# A helical minibinder against a bacterial 8-oxo-dGTP diphosphatase

The binder covers a mixed surface of this bacterial 8-oxo-dGTP diphosphatase. Helical stretches present closely spaced acidic and basic side chains, while the surrounding loops carry aspartates alongside aromatic and other nonpolar residues.

Target sequence: MDKHSLKIKIAVLAYFEKDGKVLLQKRKNTGWRDGWYGLVAGHVDEAEPYKLALCREIKEEAGVDVLEEDLEFSHFLSIPAKISDCDRQFFYFTVKKWDGEPFNMEPDKCFELAWFDKLSLPENLIPVVKSGLDKMLAGEKYSEFGWEEGYTERS

The binder has 66 residues, with an N-terminal loop followed by three helices.

Starting sequence: QRYFSAAERYRRRVAMAQRLLRRLGRRFRGDPERFREFVEQVLEQLREKDREFYEILKALYEALIQ

Predicted structure:
């Protein structure tokens, strides 16, 4: 690797809230944390703006239309390579407005999309996702997860 | 603040439908029966939840499999 470059994987994550509830999706057949909940999310493609990438992932996974102007940046989470093949950065966005009712657009990769009381999130919410979500809900814009010595999490 | 024109919105949704079909085609490569069943399952849900996207995806899918 060039000493002036760093391999990073970037994920954009969607926070939907309606009537005090948060939209979560339960993973299926992905090979990692299957049976656990996360947010609607995906990796950013090369040369793809982050908000455009999230609008694309939301449509592909939840079937709803969201405009870039209706996405508000909410939280950044820094994650070390020691829990995967490279450092990861999670960018959480609040979805201020959307068109349509979310539903499971990927039944082979998702058991369900479901609304959970934000004060009573499921115990099987993916820890790294929950960490950033909790900090975001507390009003923080930045946090770090998994950097302490000895921490391990299988992907 | 105002978003895309109606024409721009439509083109964006066509592009999203095309991308979805390409992704599903890759996911079910070598298994055309499962590809068909999956697309039809998605179309069934879309008919009631997003009629315009349903029509776009259906037209693109039918053109793909002829």
């Amino acid at each position: 690797m060039d000493k002036h470059s760093l391999k990073i994987k970037i994920a954009v994550l969607a926070y939907f809230e309606k009537d005090g509830k948060v939209l979560l999706q339960k993973r299926k057949n992905t090979g990692w944390r299957d049976g656990w909940y996360g947010l609607v999310a995906g990796h950013v493609d090369e040369a793809e703006p982050y908000k455009l990438a999230l609008c694309r992932e939301i449509k592909e996974e939840a079937g709803v239309d969201v405009l870039e102007e209706d996405l508000e940046f909410s939280h950044f989470l820094s994650i070390p390579a020691k829990i995967s093949d490279c450092d990861r950065q999670f960018f959480y966005f609040t979805v201020k407005k959307w068109d349509g009712e979310p539903f499971n657009m990927e039944p082979d990769k998702c058991f369900e999309l479901a609304w959970f009381d934000k004060l009573s999130l499921p115990e099987n919410l993916i820890p790294v996702v929950k960490s950033g979500l909790d900090k975001m809900l507390a009003g923080e814009k930045y946090s770090e997860f998994g950097w302490e010595e000895g921490y391990t999490e299988r992907s | 603040q105002r978003y895309f024109s109606a024409a721009e919105r439509y083109r964006r949704r066509v592009a999203m439908a095309q991308r979805l079909l390409r992704r599903l085609g890759r996911r079910f490569r070598g298994d055309p029966e499962r590809f068909r069943e999956f697309v039809e399952q998605v179309l069934e849900q879309l008919r009631e939840k997003d009629r315009e996207f349903y029509e776009i995806l259906k037209a693109l899918y039918e053109a793909l499999i002829q």

Every structure and binding effect described here is computed rather than measured. Each trial makes one mutation in the binder and compares the variant with the reference, meaning the best design so far. Only a mutation that improves on the reference is carried forward.

## Charged contacts and the target's loops

Trial 1 is D50L, and with it the predicted binding to the target drops. Binder Asp50, in the loop between helices 2 and 3, forms a salt bridge with target Lys59, although it also lies near the like charge of target Asp65. With leucine there, the binder cannot be placed reliably. Leucine removes the repulsion but offers the lysine no partner, so in this design the attraction probably matters more.

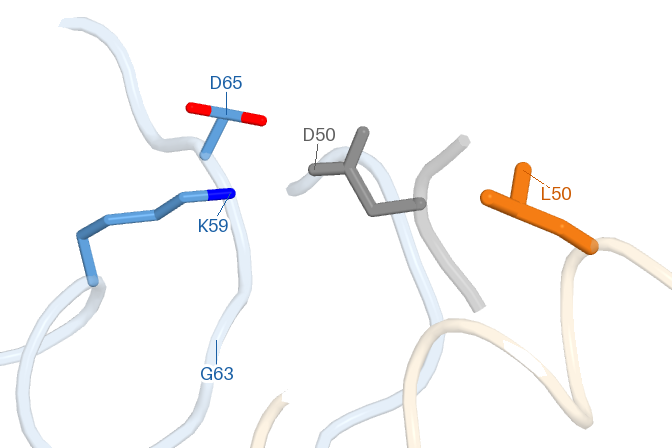
D50L laid onto the earlier design's pose, with the old side chain in gray, the new one in orange and target Lys59, Gly63 and Asp65 in blue. These views use one predicted model apiece and draw its polar contacts as dashes; the text counts only contacts that most of the models share.

Trial 2 is F38A. With this mutation present, the binder's hold on the target is expected to stay about the same. Binder Phe38, in helix 2, rests against target Glu106, Pro107 and Asp108, whereas alanine makes no lasting contact. The ring's contact with this largely acidic stretch seems to add little to the starting design.

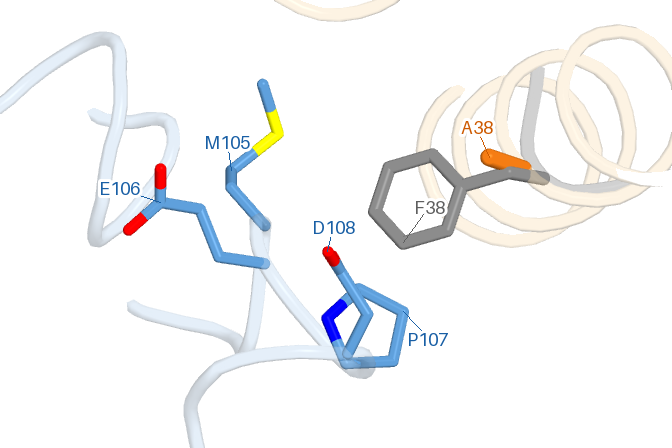
F38A beside target Met105, Glu106, Pro107 and Asp108.

In trial 3, swap in Q1S and the design is predicted to bind much like the reference. Glutamine and serine alike only graze target Glu69 from the binder's N-terminus. Elsewhere, binder Arg23 stops packing against target Glu60, at no evident cost. One neutral polar side chain presumably serves as well as another at such a peripheral position.

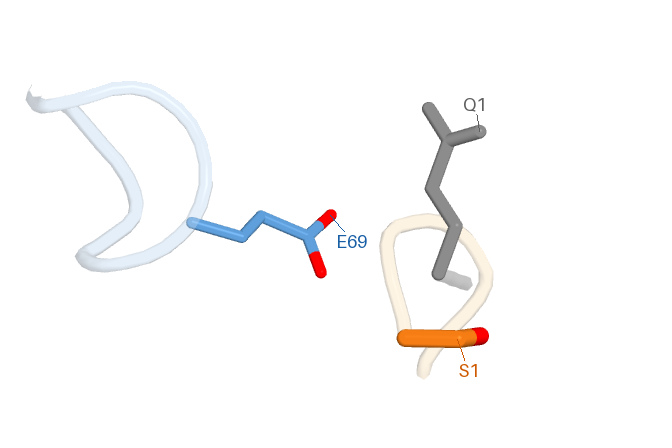
Q1S beside target Glu69.

Given Q45V, in trial 4, modelled binding falls. Binder Gln45, in helix 2, lies against target Phe103 and hydrogen-bonds to the backbone of target Asn104. Valine cannot make that bond, and the variant has no dependable position on the target. The starting design may rely on this polar contact to locate helix 2.

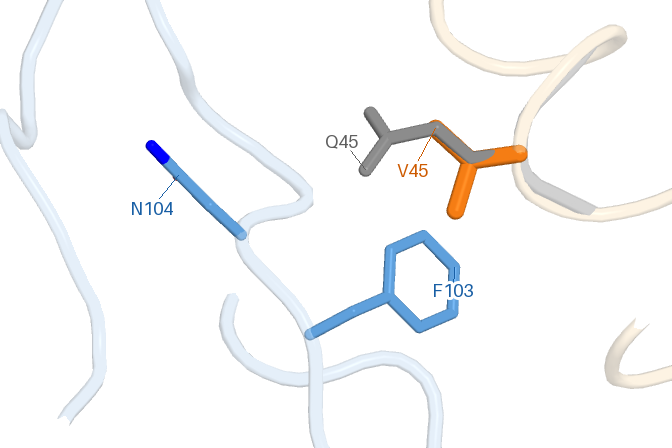
Q45V laid onto the earlier design's pose, with target Phe103 and Asn104.

Trial 5 is R23L, which is expected to loosen the binder's hold. Binder Arg23, in helix 1, leans on target Glu60 and forms salt bridges with it and with target Glu106. The leucine variant's placement is too uncertain to yield contacts. A likely difficulty is that a purely nonpolar side chain can offer nearby carboxylates neither a charge nor a hydrogen bond.

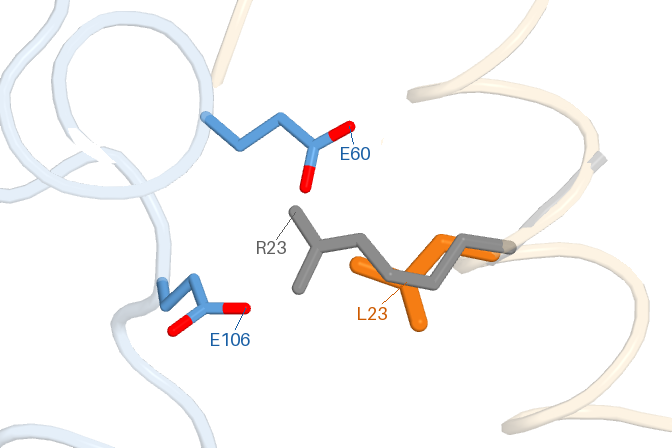
R23L laid onto the earlier design's pose, with target Glu60 and Glu106.

Put in R19N, as trial 6 does, and predicted binding ends up about where the reference has it. Binder Arg19, in helix 1, packs against target Arg56 despite their shared positive charge. Asparagine only brushes target Arg56 and Glu60, and binder Arg23 and Arg27 lose their packing against target Glu60 and Asp108, respectively. Less repulsion may roughly offset less contact. The starting design remains the reference.

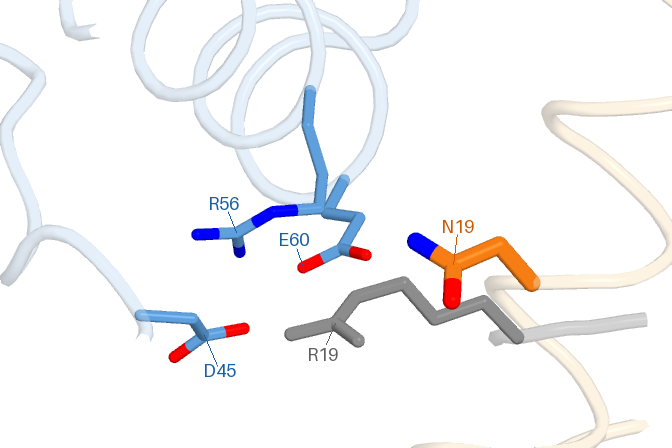
R19N with target Asp45, Arg56 and Glu60.

## Helices 1 and 2 around target Glu60 and Met105

Trial 7 is L24Y, and computed binding rises. Binder Leu24, in helix 1, has no persistent contact with the target, while the longer tyrosine just reaches target Glu60 and Met105. Along the same helix, binder Met16 gains packing against target Arg56, binder Leu20 meets target Glu60, and binder Arg19 forms a salt bridge with target Glu48. Binder Arg27 and Phe38 give up some packing against the target's loop.

A ring tipped with a hydroxyl suits a spot between a methionine and a carboxylate, but its contact is so light that the gain may come from how helix 1 settles. L24Y is carried forward.

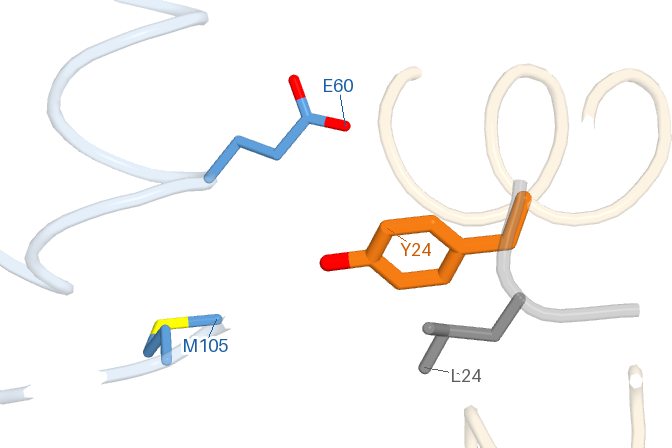
L24Y with target Glu60 and Met105.

With L20F present, in trial 8, the modelled hold on the target is about unchanged. Binder Leu20 lies against target Glu60, and phenylalanine keeps that contact while reaching target Met105. Salt bridges are reshuffled: binder Arg19 trades target Glu48 for Glu60, binder Arg12 and Arg23 gain partners, and binder Arg9 loses target Asp99. In this background the gains and losses appear to cancel, and leucine stays.

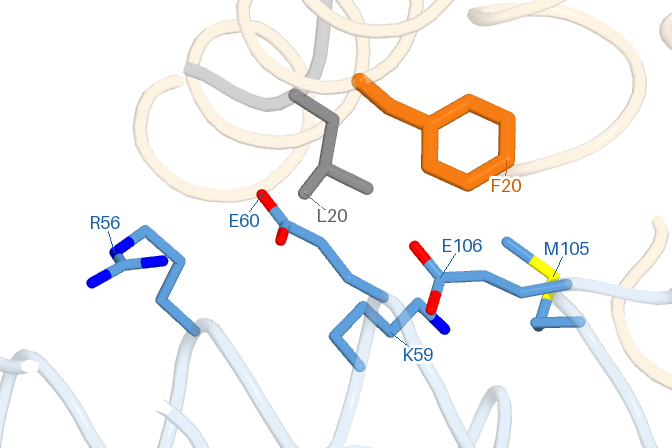
L20F among target Arg56, Lys59, Glu60, Met105 and Glu106.

Trial 9 swaps Q45V into the reference carrying Tyr24, and the result is a stronger predicted binder. Here binder Gln45 touches target Phe103 without the backbone hydrogen bond it makes in the starting design. Valine packs against target Phe103, Met105 and Pro107, a nonpolar cluster suited to its compact, branched shape.

The contrast with trial 4 suggests that once glutamine has no hydrogen bond to lose, better packing decides the matter. Q45V joins L24Y in the reference.

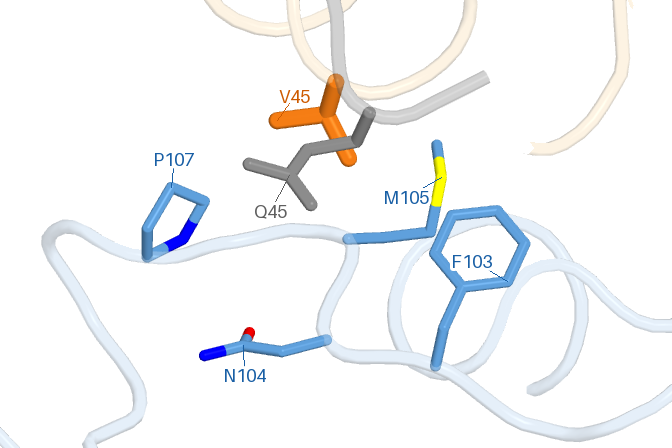
Q45V with target Phe103, Asn104, Met105 and Pro107.

## Helix 1 at the charged patch around target Arg56

Given R19D, in trial 10, predicted binding drops sharply. In the reference, binder Arg19 forms a salt bridge with target Glu48 and lies along target Leu52 and Arg56. Aspartate loses these contacts and puts a negative charge near target Glu60. The binder shifts, its N-terminal loop meeting target Trp98 and Asp99 while helix 1 loses packing against target Cys55 and Leu67. Since neutral asparagine is tolerated in trial 6, the charge reversal is a plausible cause, though the backgrounds differ.

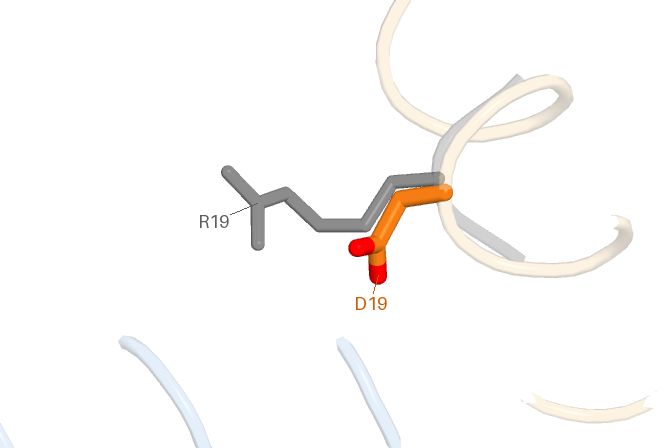
R19D with the old binder laid onto the new pose and no target residue close enough to draw.

Trial 11 is R23Y, and with it the binder's hold is expected to tighten. In this reference, binder Arg23 forms salt bridges with target Asp45, Glu57 and Glu60 but presses against the like charge of target Arg56. Tyrosine hydrogen-bonds to target Asp45 and packs against both it and Arg56. It plausibly succeeds by shedding the repulsion while keeping a polar tip, which the leucine of trial 5 lacks.

The binder also moves, which may contribute. Its Tyr3 gains packing against target Trp98 and a backbone hydrogen bond to target Asp99, and its Phe4 meets target Lys97, while its Met16, Leu20 and Arg26 give up contacts. R23Y is carried forward.

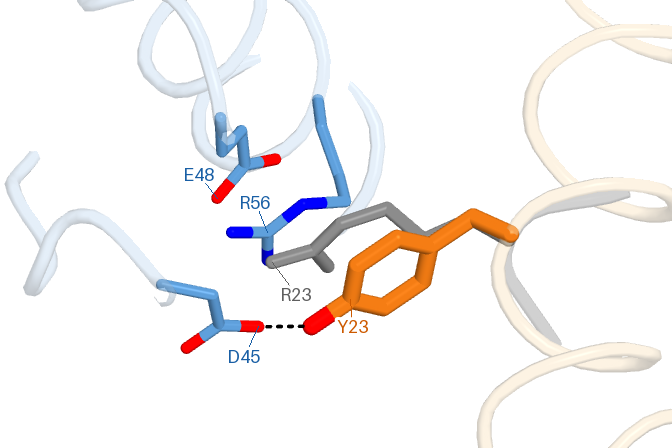
R23Y with the old binder laid onto the new pose, showing target Asp45, Glu48 and Arg56.

## The nonpolar side chains of helices 1 and 2

In trial 12, swap in L46A and the design becomes a far weaker predicted binder. Binder Leu46, in helix 2, rests on target Met105, whereas alanine touches target Phe103 in a shifted pose. Farther away, binder Tyr3 and Phe4 lose their backbone hydrogen bonds to target Asp99, and binder Arg12 leaves target Leu67. Leucine's bulk seems necessary to fill the space against the methionine.

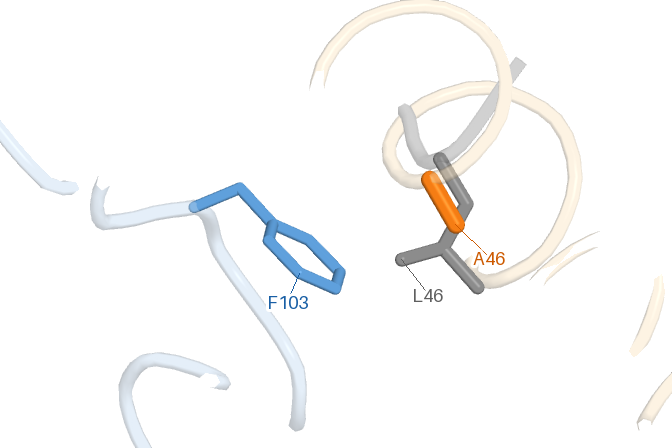
L46A with the old binder laid onto the new pose, showing target Phe103.

Trial 13 is V42E, and computed binding falls. Binder Val42, in helix 2, only skims target Met105, and glutamate finds no stable partner. Some packing appears elsewhere, but binder Val45 loses target Pro107, and the N-terminal backbone hydrogen bonds to target Asp99 disappear. An unpaired charge probably sits badly at the edge of this nonpolar patch.

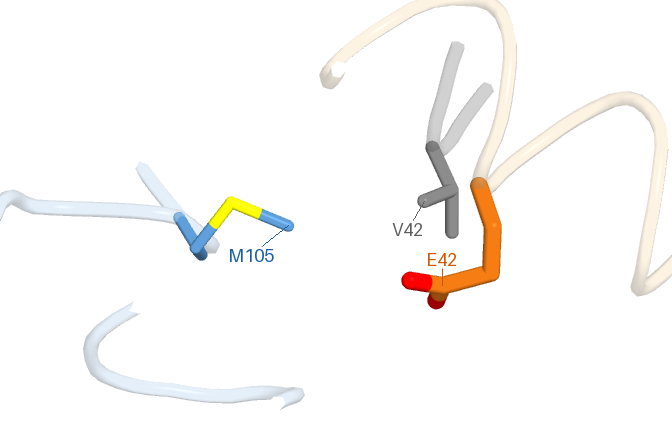
V42E beside target Met105.

Trial 14 makes L20F in the reference carrying Tyr23, Tyr24 and Val45, and the modelled hold tightens. Binder Leu20 lightly touches target Arg56 and Lys59, yet phenylalanine has no consistent target contact. Binder Met16 gains packing against target Asp65, while binder Arg12 loses a hydrogen bond to that residue's backbone.

These contacts do not explain the gain. The ring may improve packing within the binder in a way that the background of trial 8 does not reward. L20F is carried forward.

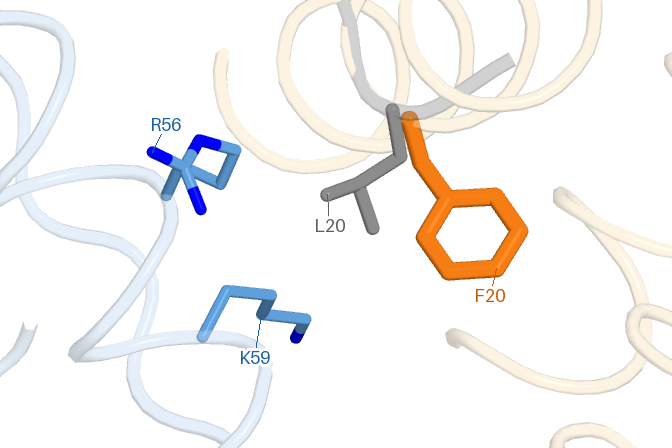
L20F with target Arg56 and Lys59.

Put F38A into this reference, in trial 15, and predicted binding ends up much weaker. Neither phenylalanine nor alanine at binder position 38 keeps contact with the target. Even so, binder Tyr24 loses its packing against target Glu60 and the N-terminal loop loses its backbone hydrogen bonds to target Asp99, while binder Phe20 and Asp50 gain contacts. The ring may brace the binder's present arrangement, a role that would matter less in trial 2.

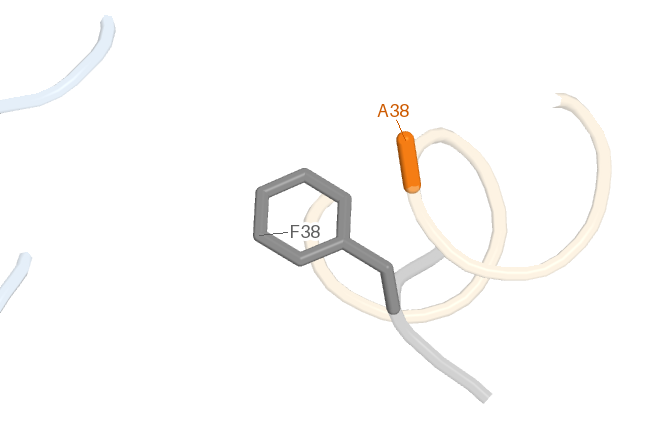
F38A with no target residue close enough to draw.

Given V45Q, in trial 16, modelled binding drops steeply. Binder Val45 sits against target Met105 and Pro107, and the restored glutamine makes no sustained contact. Binder Leu46 also loses target Met105, and binder Asp50 leaves target Phe103 for a salt bridge with target Lys59. As in trial 9, valine appears to fit better when glutamine has no hydrogen bond to make.

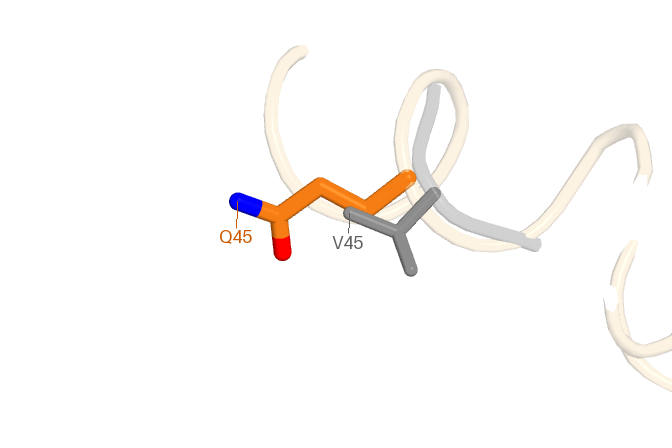
V45Q with the old binder laid onto the new pose and no target residue near enough to draw.

Trial 17 makes L46A with binder Phe20 now in place, and the hold is expected to loosen greatly. Leucine's contact with target Met105 goes, and alanine establishes none of its own. Contacts gained elsewhere, including binder Phe4 with target Trp98 and binder Asp50 with target Lys59, do not make up for it. Together with trial 12, this suggests that the position needs nonpolar bulk in either background.

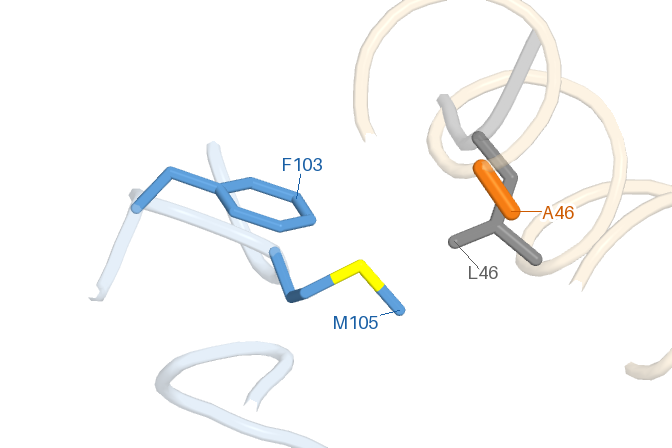
L46A with target Phe103 and Met105.

In trial 18, swap in V45W and the binder is predicted to be far weaker. Where binder Val45 fits against target Met105 and Pro107, the tryptophan variant yields no trustworthy placement. Being hydrophobic is evidently not enough, and the indole is probably too large for the space beside this loop.

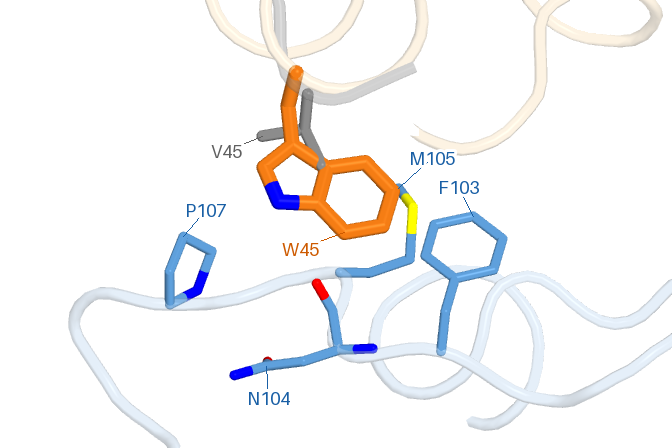
V45W laid onto the earlier design's pose, with target Phe103, Asn104, Met105 and Pro107.

## The binder's N-terminal loop

Trial 19 is F4Y, and computed binding falls a long way. Binder Phe4 packs against target Lys97 and Asp99 and makes a backbone hydrogen bond to the latter. Tyrosine lies against target Leu67 instead. Binder Tyr3 loses target Trp98 and its own bond to Asp99, and binder Arg12 loses a salt bridge with target Asp70. The added hydroxyl may be hard to accommodate where the plain ring sits, displacing the loop.

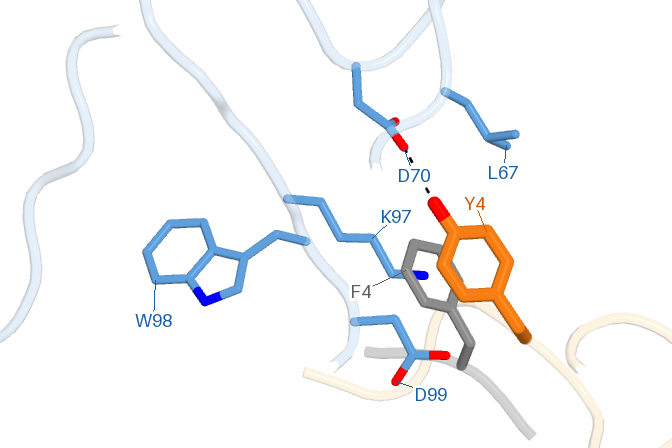
F4Y with target Leu67, Asp70, Lys97, Trp98 and Asp99.

## The interface as a whole

The best design is the reference set in trial 14. It carries L20F, R23Y, L24Y and Q45V, and its predicted binding is far better than that of the starting design, with a confidently modelled interface.

Final sequence: QRYFSAAERYRRRVAMAQRFLRYYGRRFRGDPERFREFVEQVLEVLREKDREFYEILKALYEALIQ

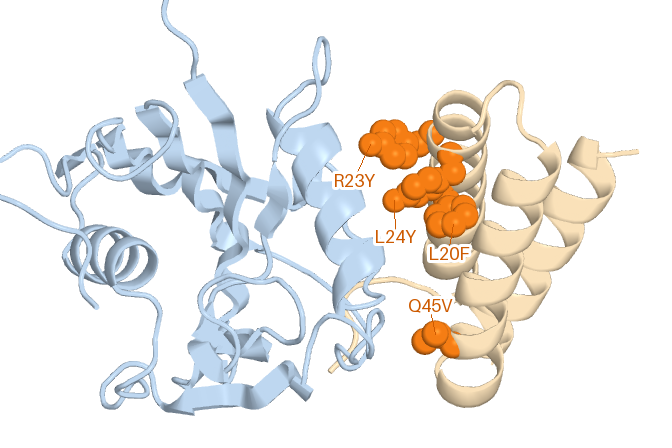
The whole final complex, with the target in pale blue, the binder in pale orange and the side chains that differ from the start as orange spheres.

Along binder helix 1, the predictions favor tyrosines at positions 23 and 24, which combine packing with hydrogen bonds to target Asp45 and Glu60. Binder Arg9, Arg12, Arg13 and Arg19 pair with target Asp99, Asp70, Asp65 and Glu68, respectively, and binder Met16 and Phe53 lie against target Lys59, although of this group only Arg19 is tested.

Against target Met105 and Pro107, they favor nonpolar side chains of a fitting size: a compact valine at binder position 45, once Tyr24 is present, and a full leucine at 46. Binder Lys49 and Asp50 cover the neighboring target Phe103, while binder Tyr3 and Phe4 hold the target loop from Lys97 to Asp99. Phenylalanines at binder positions 20 and 38 are also favored in the final design, despite making no lasting target contact.

The predictions disfavor acidic side chains at binder positions 19 and 42, leucine at 23 or 50, tryptophan at 45, alanine at 46 and tyrosine at 4. Preferences at positions 20, 38 and 45 change with the rest of the binder, so they are worth checking again after any other mutation is adopted.